Side-chain swaps in a minibinder against 7,8-dihydroneopterin aldolase

The target was 7,8-dihydroneopterin aldolase from Microbacteriaceae, an enzyme of folate biosynthesis. Its site combined two separate stretches of the chain, one passing through strands, loops and a short helix, the other forming a proline-rich loop.

Target sequence: MSAAATSPHDGGLGPLPLDRIRVTGLKAFAHHGVFEHERENGQLFVIDVEVRLPLGPAAGGDDLASTVHYGELSEQVVAAVERDPVDLIETVAERIAAVALSWPAVRETTVTVHKPSAPITVPFDDVSVTITRRPTPASPAAAQPASAPEGPA

Starting binder, 75 residues: GKLYYVFQYRDEDGEPLRSLEIVAENEEEVEEVRRAFREYVREKGVEGEFFSRRLTAEEYYEGIRELEEEYEARQ

Structure prediction before any mutation:
Amino acid sequence: MSAAATSPHDGGLGPLPLDRIRVTGLKAFAHHGVFEHERENGQLFVIDVEVRLPLGPAAGGDDLASTVHYGELSEQVVAAVERDPVDLIETVAERIAAVALSWPAVRETTVTVHKPSAPITVPFDDVSVTITRRPTPASPAAAQPASAPEGPA
Amino acid sequence: GKLYYVFQYRDEDGEPLRSLEIVAENEEEVEEVRRAFREYVREKGVEGEFFSRRLTAEEYYEGIRELEEEYEARQ
């Protein structure tokens, strides 16, 4: 006998916007950039991170395991920005997205990296990169365990 | 407006050892960068006298262009 039941959270309707948790204005001092002075001296980076997931399960059961602990997420993001200098803020944004997506409940993340002291030779207000990423079943082979095809079913 | 600052560490002869020009939205950000930069320099073991000066926008962008010129000259 096969179960024909739909998911309790699907309701049989088309896609709706996911609930979200957003943290803005995370500050990290880091040495990303192509110029020698950026690598040697550092600068401030400002991060906005948003994770999208159904919040109904956590709220309905008062269950931390069904949500994202935004304090821990924030610490992980700042740590990720502070380590291992790279050339491009696009690369920093990808690194942050990977951190956000490491939380099993997260279905989508949007990351903005601001670089207010970017060495731009003309006056400007801000420069930033924004990316949106989702977990994919076609993850790079190096990211998959050798003995598992797609994690638990 | 924006705030522009330069932070430097200078040796005993007044020669710059480290120099950081920044753009900030407000004085709280300036202080955050000052603290982070000073901590970083200390961790690297660089000894020197700390110097801080507010810049005009013109001074800041002139400094950025000079850094770009130095970078290009080394290529």

All structures and binding effects described here were predicted by computation rather than measured. Each mutant was built on and compared with the parent sequence, meaning the best design at that point.

Relative to the starting parent sequence, Y61L lowered predicted affinity. Tyr61, in the binder's second helix, had lain along target residues Thr121 to Phe124 and hydrogen-bonded to the Phe124 backbone. Leucine lacks both ring and hydroxyl, but the mutant could not be placed reliably, so its contacts were unknown.

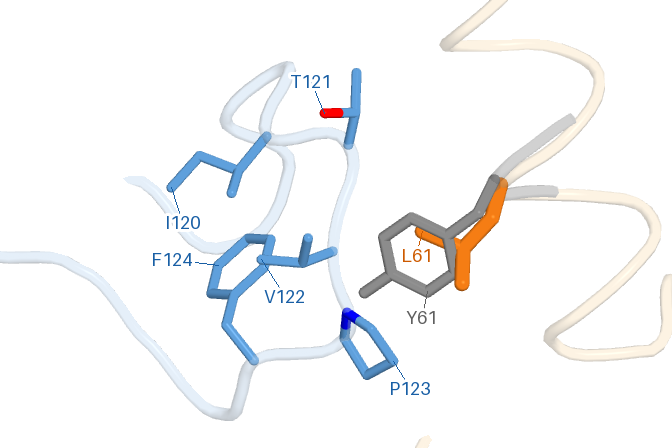
Y61L beside target Ile120 to Phe124, with the old side chain gray, the new one orange and target residues blue. Throughout, dashed lines are the polar contacts of just the one model drawn; the text follows the consensus of the predictions, so the two can differ.

Y61Q/R65K was predicted to be weaker than the parent sequence. Besides removing the tyrosine, it replaced Arg65, one turn along the helix, which had rested against target Thr121 and hydrogen-bonded to its backbone. The bound arrangement was again uncertain, and the swaps' effects could not be separated.

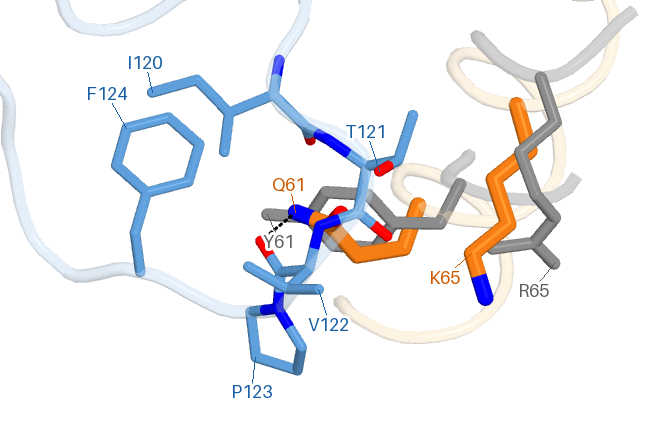
Y61Q/R65K beside target Ile120 to Phe124.

Bearing V23I, the binder was expected to bind more strongly. This second-strand position kept its backbone hydrogen bond to target Ser117, while its packing shifted from Ser117 to Phe124. The extra carbon plausibly helped it reach that hydrophobic residue. Binder Glu29 also gained contact with target Leu44, and the swap was carried forward.

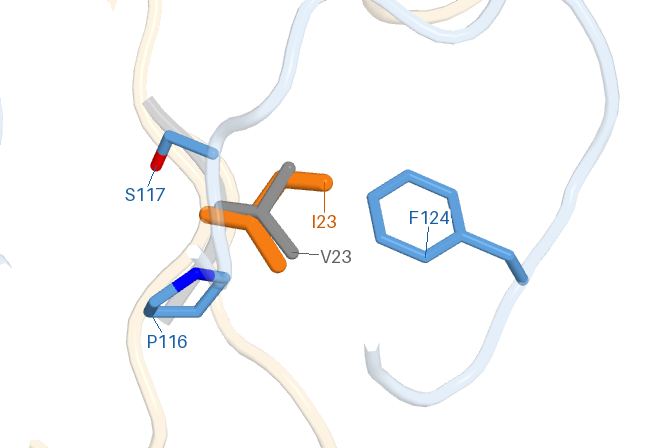
V23I with target Pro116, Ser117 and Phe124.

The model estimated that E21Y boosted binding. In the binder's second strand, Glu21 had made no lasting target contact, and tyrosine only grazed target Ser117. The benefit may have been indirect, since binder Tyr71 gained packing against target Glu36 and His37 and a hydrogen bond to Glu40. The swap was kept.

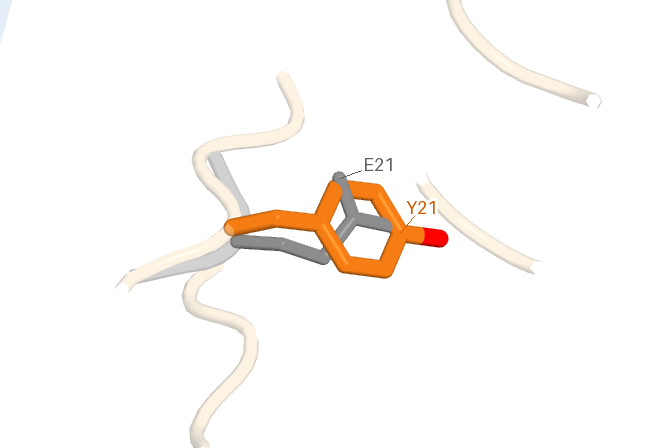
E21Y, with no target residue near enough to be drawn.

Against the updated parent sequence, Y61L likely lost on binding in the model. Leucine still touched target Thr121, Val122 and Pro123, but gave up both the packing and the hydrogen bond at Phe124. Hydrophobicity alone thus seemed insufficient without tyrosine's reach and hydroxyl.

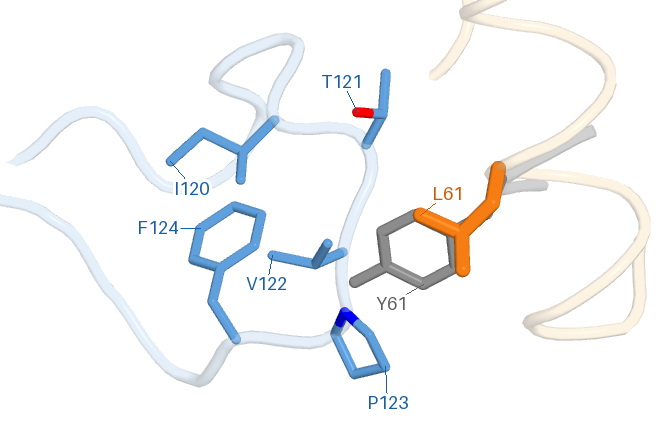
Y61L alongside target Ile120 to Phe124.

With the parent sequence as the baseline, I22Q raised predicted affinity. Isoleucine and glutamine alike only brushed target Ser117 from the second strand, so the contacts did not explain the gain. Gln22 joined the parent sequence.

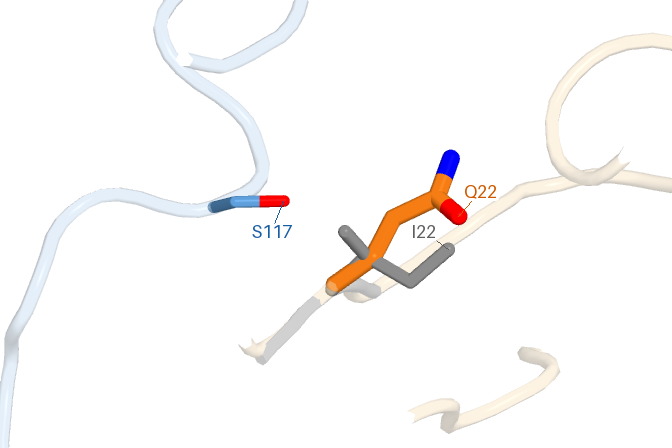
I22Q near target Ser117.

Compared with the parent sequence, R18E/A36S was computed to be far weaker. Arg18, in the binder's second strand, had hydrogen-bonded to target Asn41 and the Glu40 backbone. Glutamate lost both bonds and put a negative charge near Glu40, probably causing repulsion. In the binder's first helix, Ser36 kept alanine's contact with target Phe29. New contacts from binder Tyr40 and Lys44 to target Glu40 did not compensate.

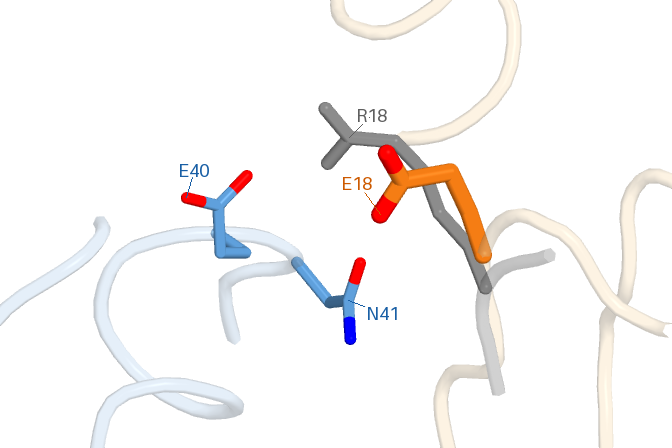
R18E with target Glu40 and Asn41.

Carrying L20I/A36F, the binder was predicted to bind much less strongly. Its second-strand residue 20 still met target Phe29 and Asn41, and its residue 36 still met Phe29, but the salt bridge from binder Glu29 to target Lys27 disappeared. Altered branching or added bulk may have disturbed the fit around Phe29, though neither swap was tested alone.

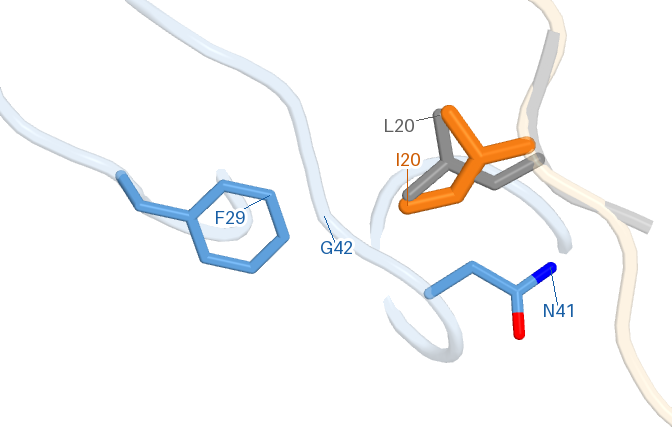
L20I with target Phe29, Asn41 and Gly42.

By the model's estimate, F37D sharply diminished binding. Phe37, in the binder's first helix, had leaned on target Asn41, whereas aspartate found no consistent partner. A short, charged group probably could not fill the ring's space, and new contacts made by binder Arg18 and Gln22 did not offset the loss.

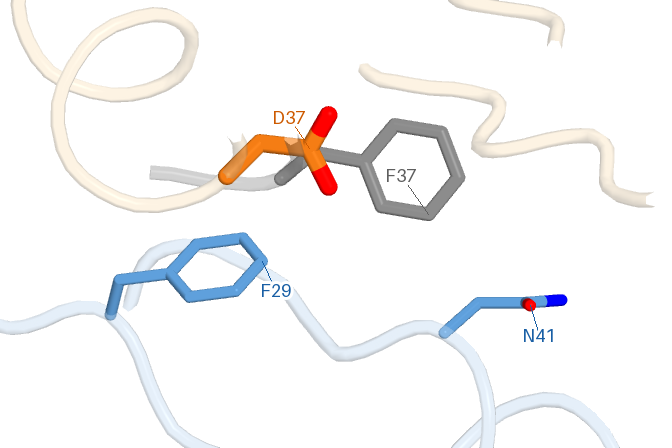
F37D with target Phe29 and Asn41.

L20M likely lost to the parent sequence, and by a wide computed margin. Methionine retained leucine's target partners, Phe29 and Asn41, and binder Arg18 and Tyr71 even gained polar interactions. The contacts therefore left the loss unexplained, although leucine's particular shape may have fitted better than a flexible, unbranched chain.

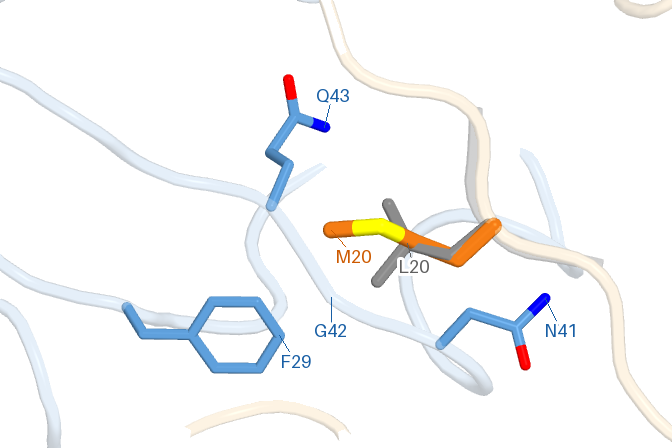
L20M with target Phe29 and Asn41 to Gln43.

Relative to the parent sequence, L20R/E68D greatly lowered predicted affinity. Arginine abandoned leucine's packing on target Phe29 and Asn41, instead touching Gly42 and Gln43 and hydrogen-bonding to the Gly42 and Ser117 backbones. Binder Arg18 lost its bond to the target's Glu40 backbone. In the binder's second helix, Asp68 stayed against target Phe35 and added a hydrogen bond to His37. Given the L20M result, losing leucine was a plausible cause, though the pair could not establish it.

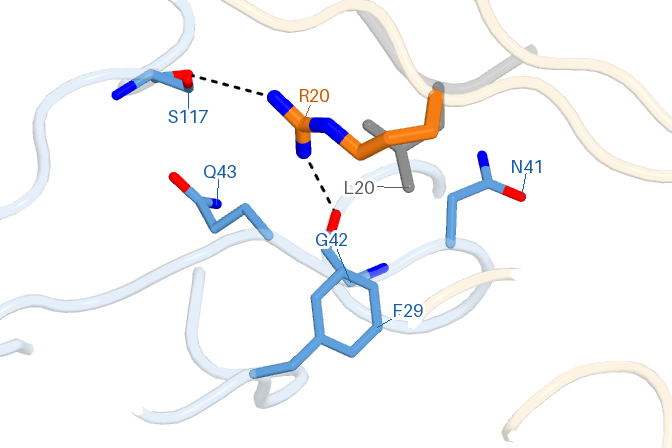
L20R with target Phe29, Asn41 to Gln43 and Ser117.

S19Q came out far weaker than the parent sequence in the prediction. The backbone hydrogen bond from this second-strand position to target Asn41 survived, but neighboring binder Leu20 lost contact with Asn41, while binder Phe37 gained contact with target Phe29. The longer side chain may have shifted a closely fitted strand.

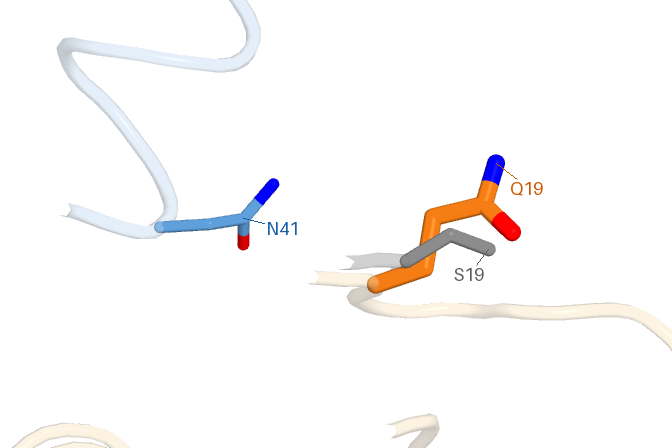
S19Q beside target Asn41.

With E32T/R74Q, the binder was expected to bind with about the same strength. In its first helix, Thr32 scarcely reached target Leu44, against which Glu32 had packed. In its second, Gln74 gave up arginine's salt bridge to target Glu36. The bridge from binder Glu29 to target Lys27 also vanished, suggesting that these charge pairs were dispensable. Neither swap was retained.

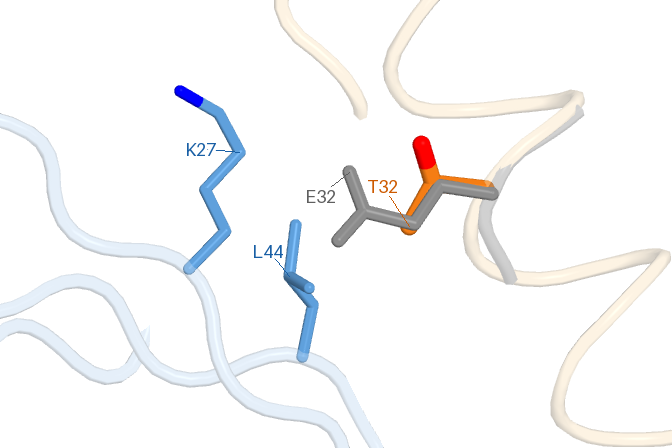
E32T with target Lys27 and Leu44.

The model estimated that Y61T/R65F diminished binding. Of tyrosine's contacts along the target loop, threonine kept only Thr121. Phenylalanine, unable to donate arginine's hydrogen bond to the Thr121 backbone, made no persistent target contact. Both swaps plausibly loosened the second helix's hold, and contacts also shifted around binder Leu20.

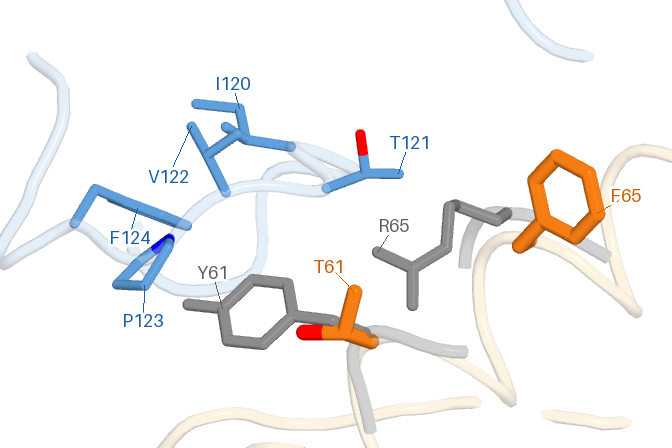
Y61T/R65F beside target Ile120 to Phe124.

Against the parent sequence, E32Q/E68N likely won on modelled binding. Binder Gln32 preserved the packing on target Leu44. Binder Asn68 remained against target Phe35 and added hydrogen bonds to His37 and the Pro119 backbone, linking both stretches of the site. An amide can donate to a backbone carbonyl where a carboxylate cannot, which offered an explanation, although neither swap was isolated. Both were carried forward.

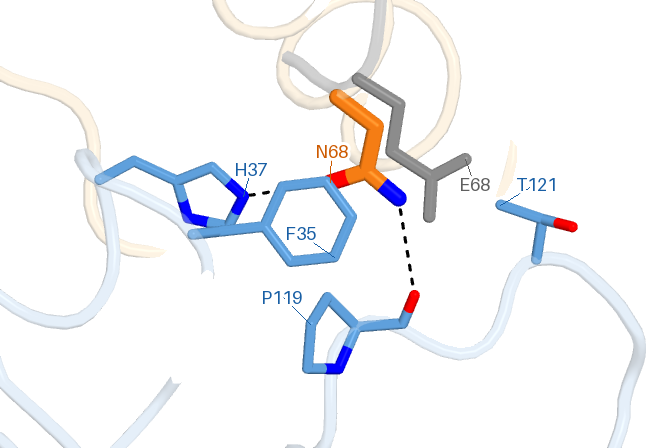
E68N with target Phe35, His37, Pro119 and Thr121.

With that new parent sequence as the baseline, F37V lowered predicted affinity steeply. Valine touched target Phe29 but lost the ring's contact with Asn41. Taken with F37D, this suggested that the position needed phenylalanine's size or flat shape, beyond simply being nonpolar.

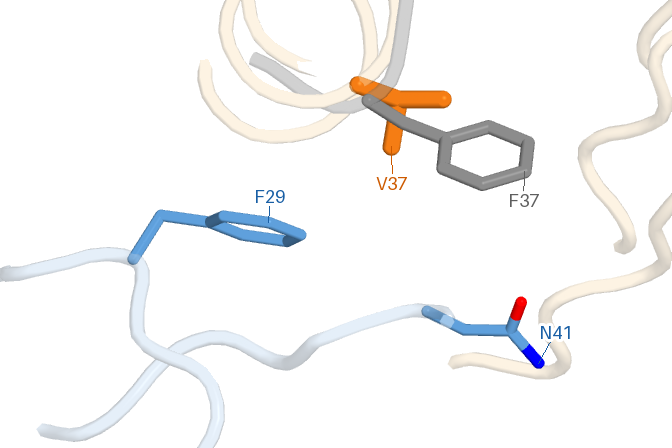
F37V with target Phe29 and Asn41.

A36S and the parent sequence were computed to be roughly equivalent, and alanine stayed. Serine, also small, maintained the contact with target Phe29, while binder Arg74 gained a salt bridge to target Glu40. This tolerance pointed to R18E as the main liability in R18E/A36S, although the parent sequence had since changed.

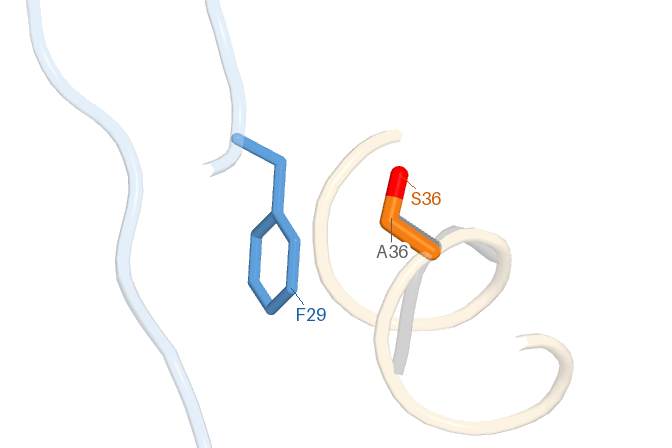
A36S beside target Phe29.

Bearing I64V, the binder was predicted to bind with essentially unchanged strength. Valine sat against target Pro119 from the second helix just as isoleucine had, so the extra carbon apparently contributed little. The swap was not adopted.

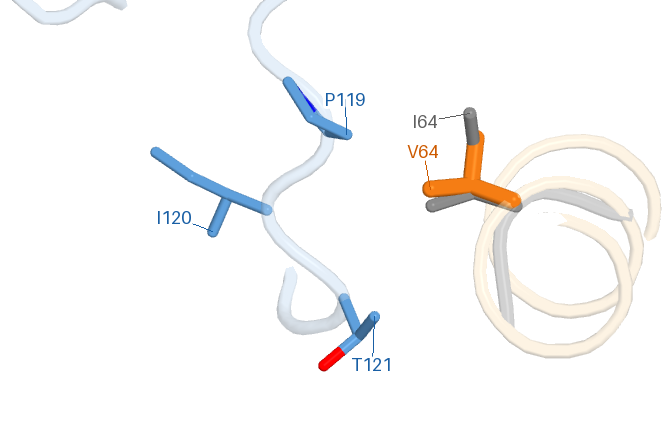
I64V with target Pro119, Ile120 and Thr121.

The best design overall carried E21Y/I22Q/V23I/E32Q/E68N. It was predicted to bind far better than the starting binder, and its interface was modelled with confidence.

Final sequence: GKLYYVFQYRDEDGEPLRSLYQIAENEEEVEQVRRAFREYVREKGVEGEFFSRRLTAEEYYEGIRELNEEYEARQ

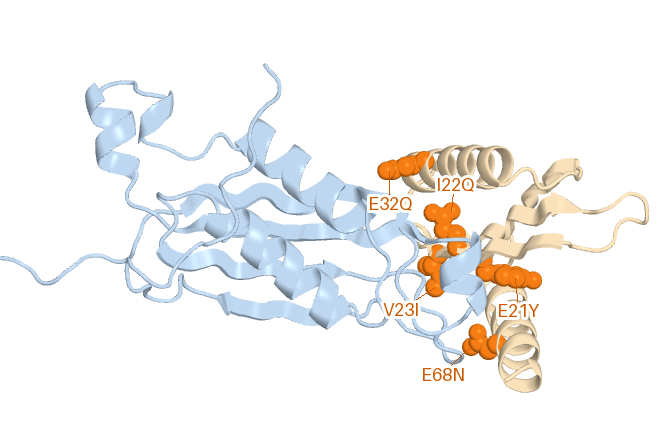
The final complex, with the target pale blue, the binder pale orange and side chains that differ from the start as orange spheres.

Around target Phe29, Glu40 and Asn41, the predictions favored a closely fitted set of binder residues: hydrogen-bonding Arg18, small Ser19, leucine specifically at 20 and aromatic Phe37. Along the target's proline-rich loop, they favored Ile23 against Phe124 and Tyr61 with its ring and hydroxyl, accompanied by Arg65, which was never varied alone. They also preferred tyrosine at binder position 21 and glutamine at 22, despite little direct contact, and the pair of neutral amides at 32 and 68.

The predictions tolerated serine at binder position 36, valine at 64 and the E32T/R74Q pair. They argued against an acid at 18, a longer side chain such as glutamine at 19, even conservative replacement of Leu20, and smaller, nonaromatic residues at 37 or 61.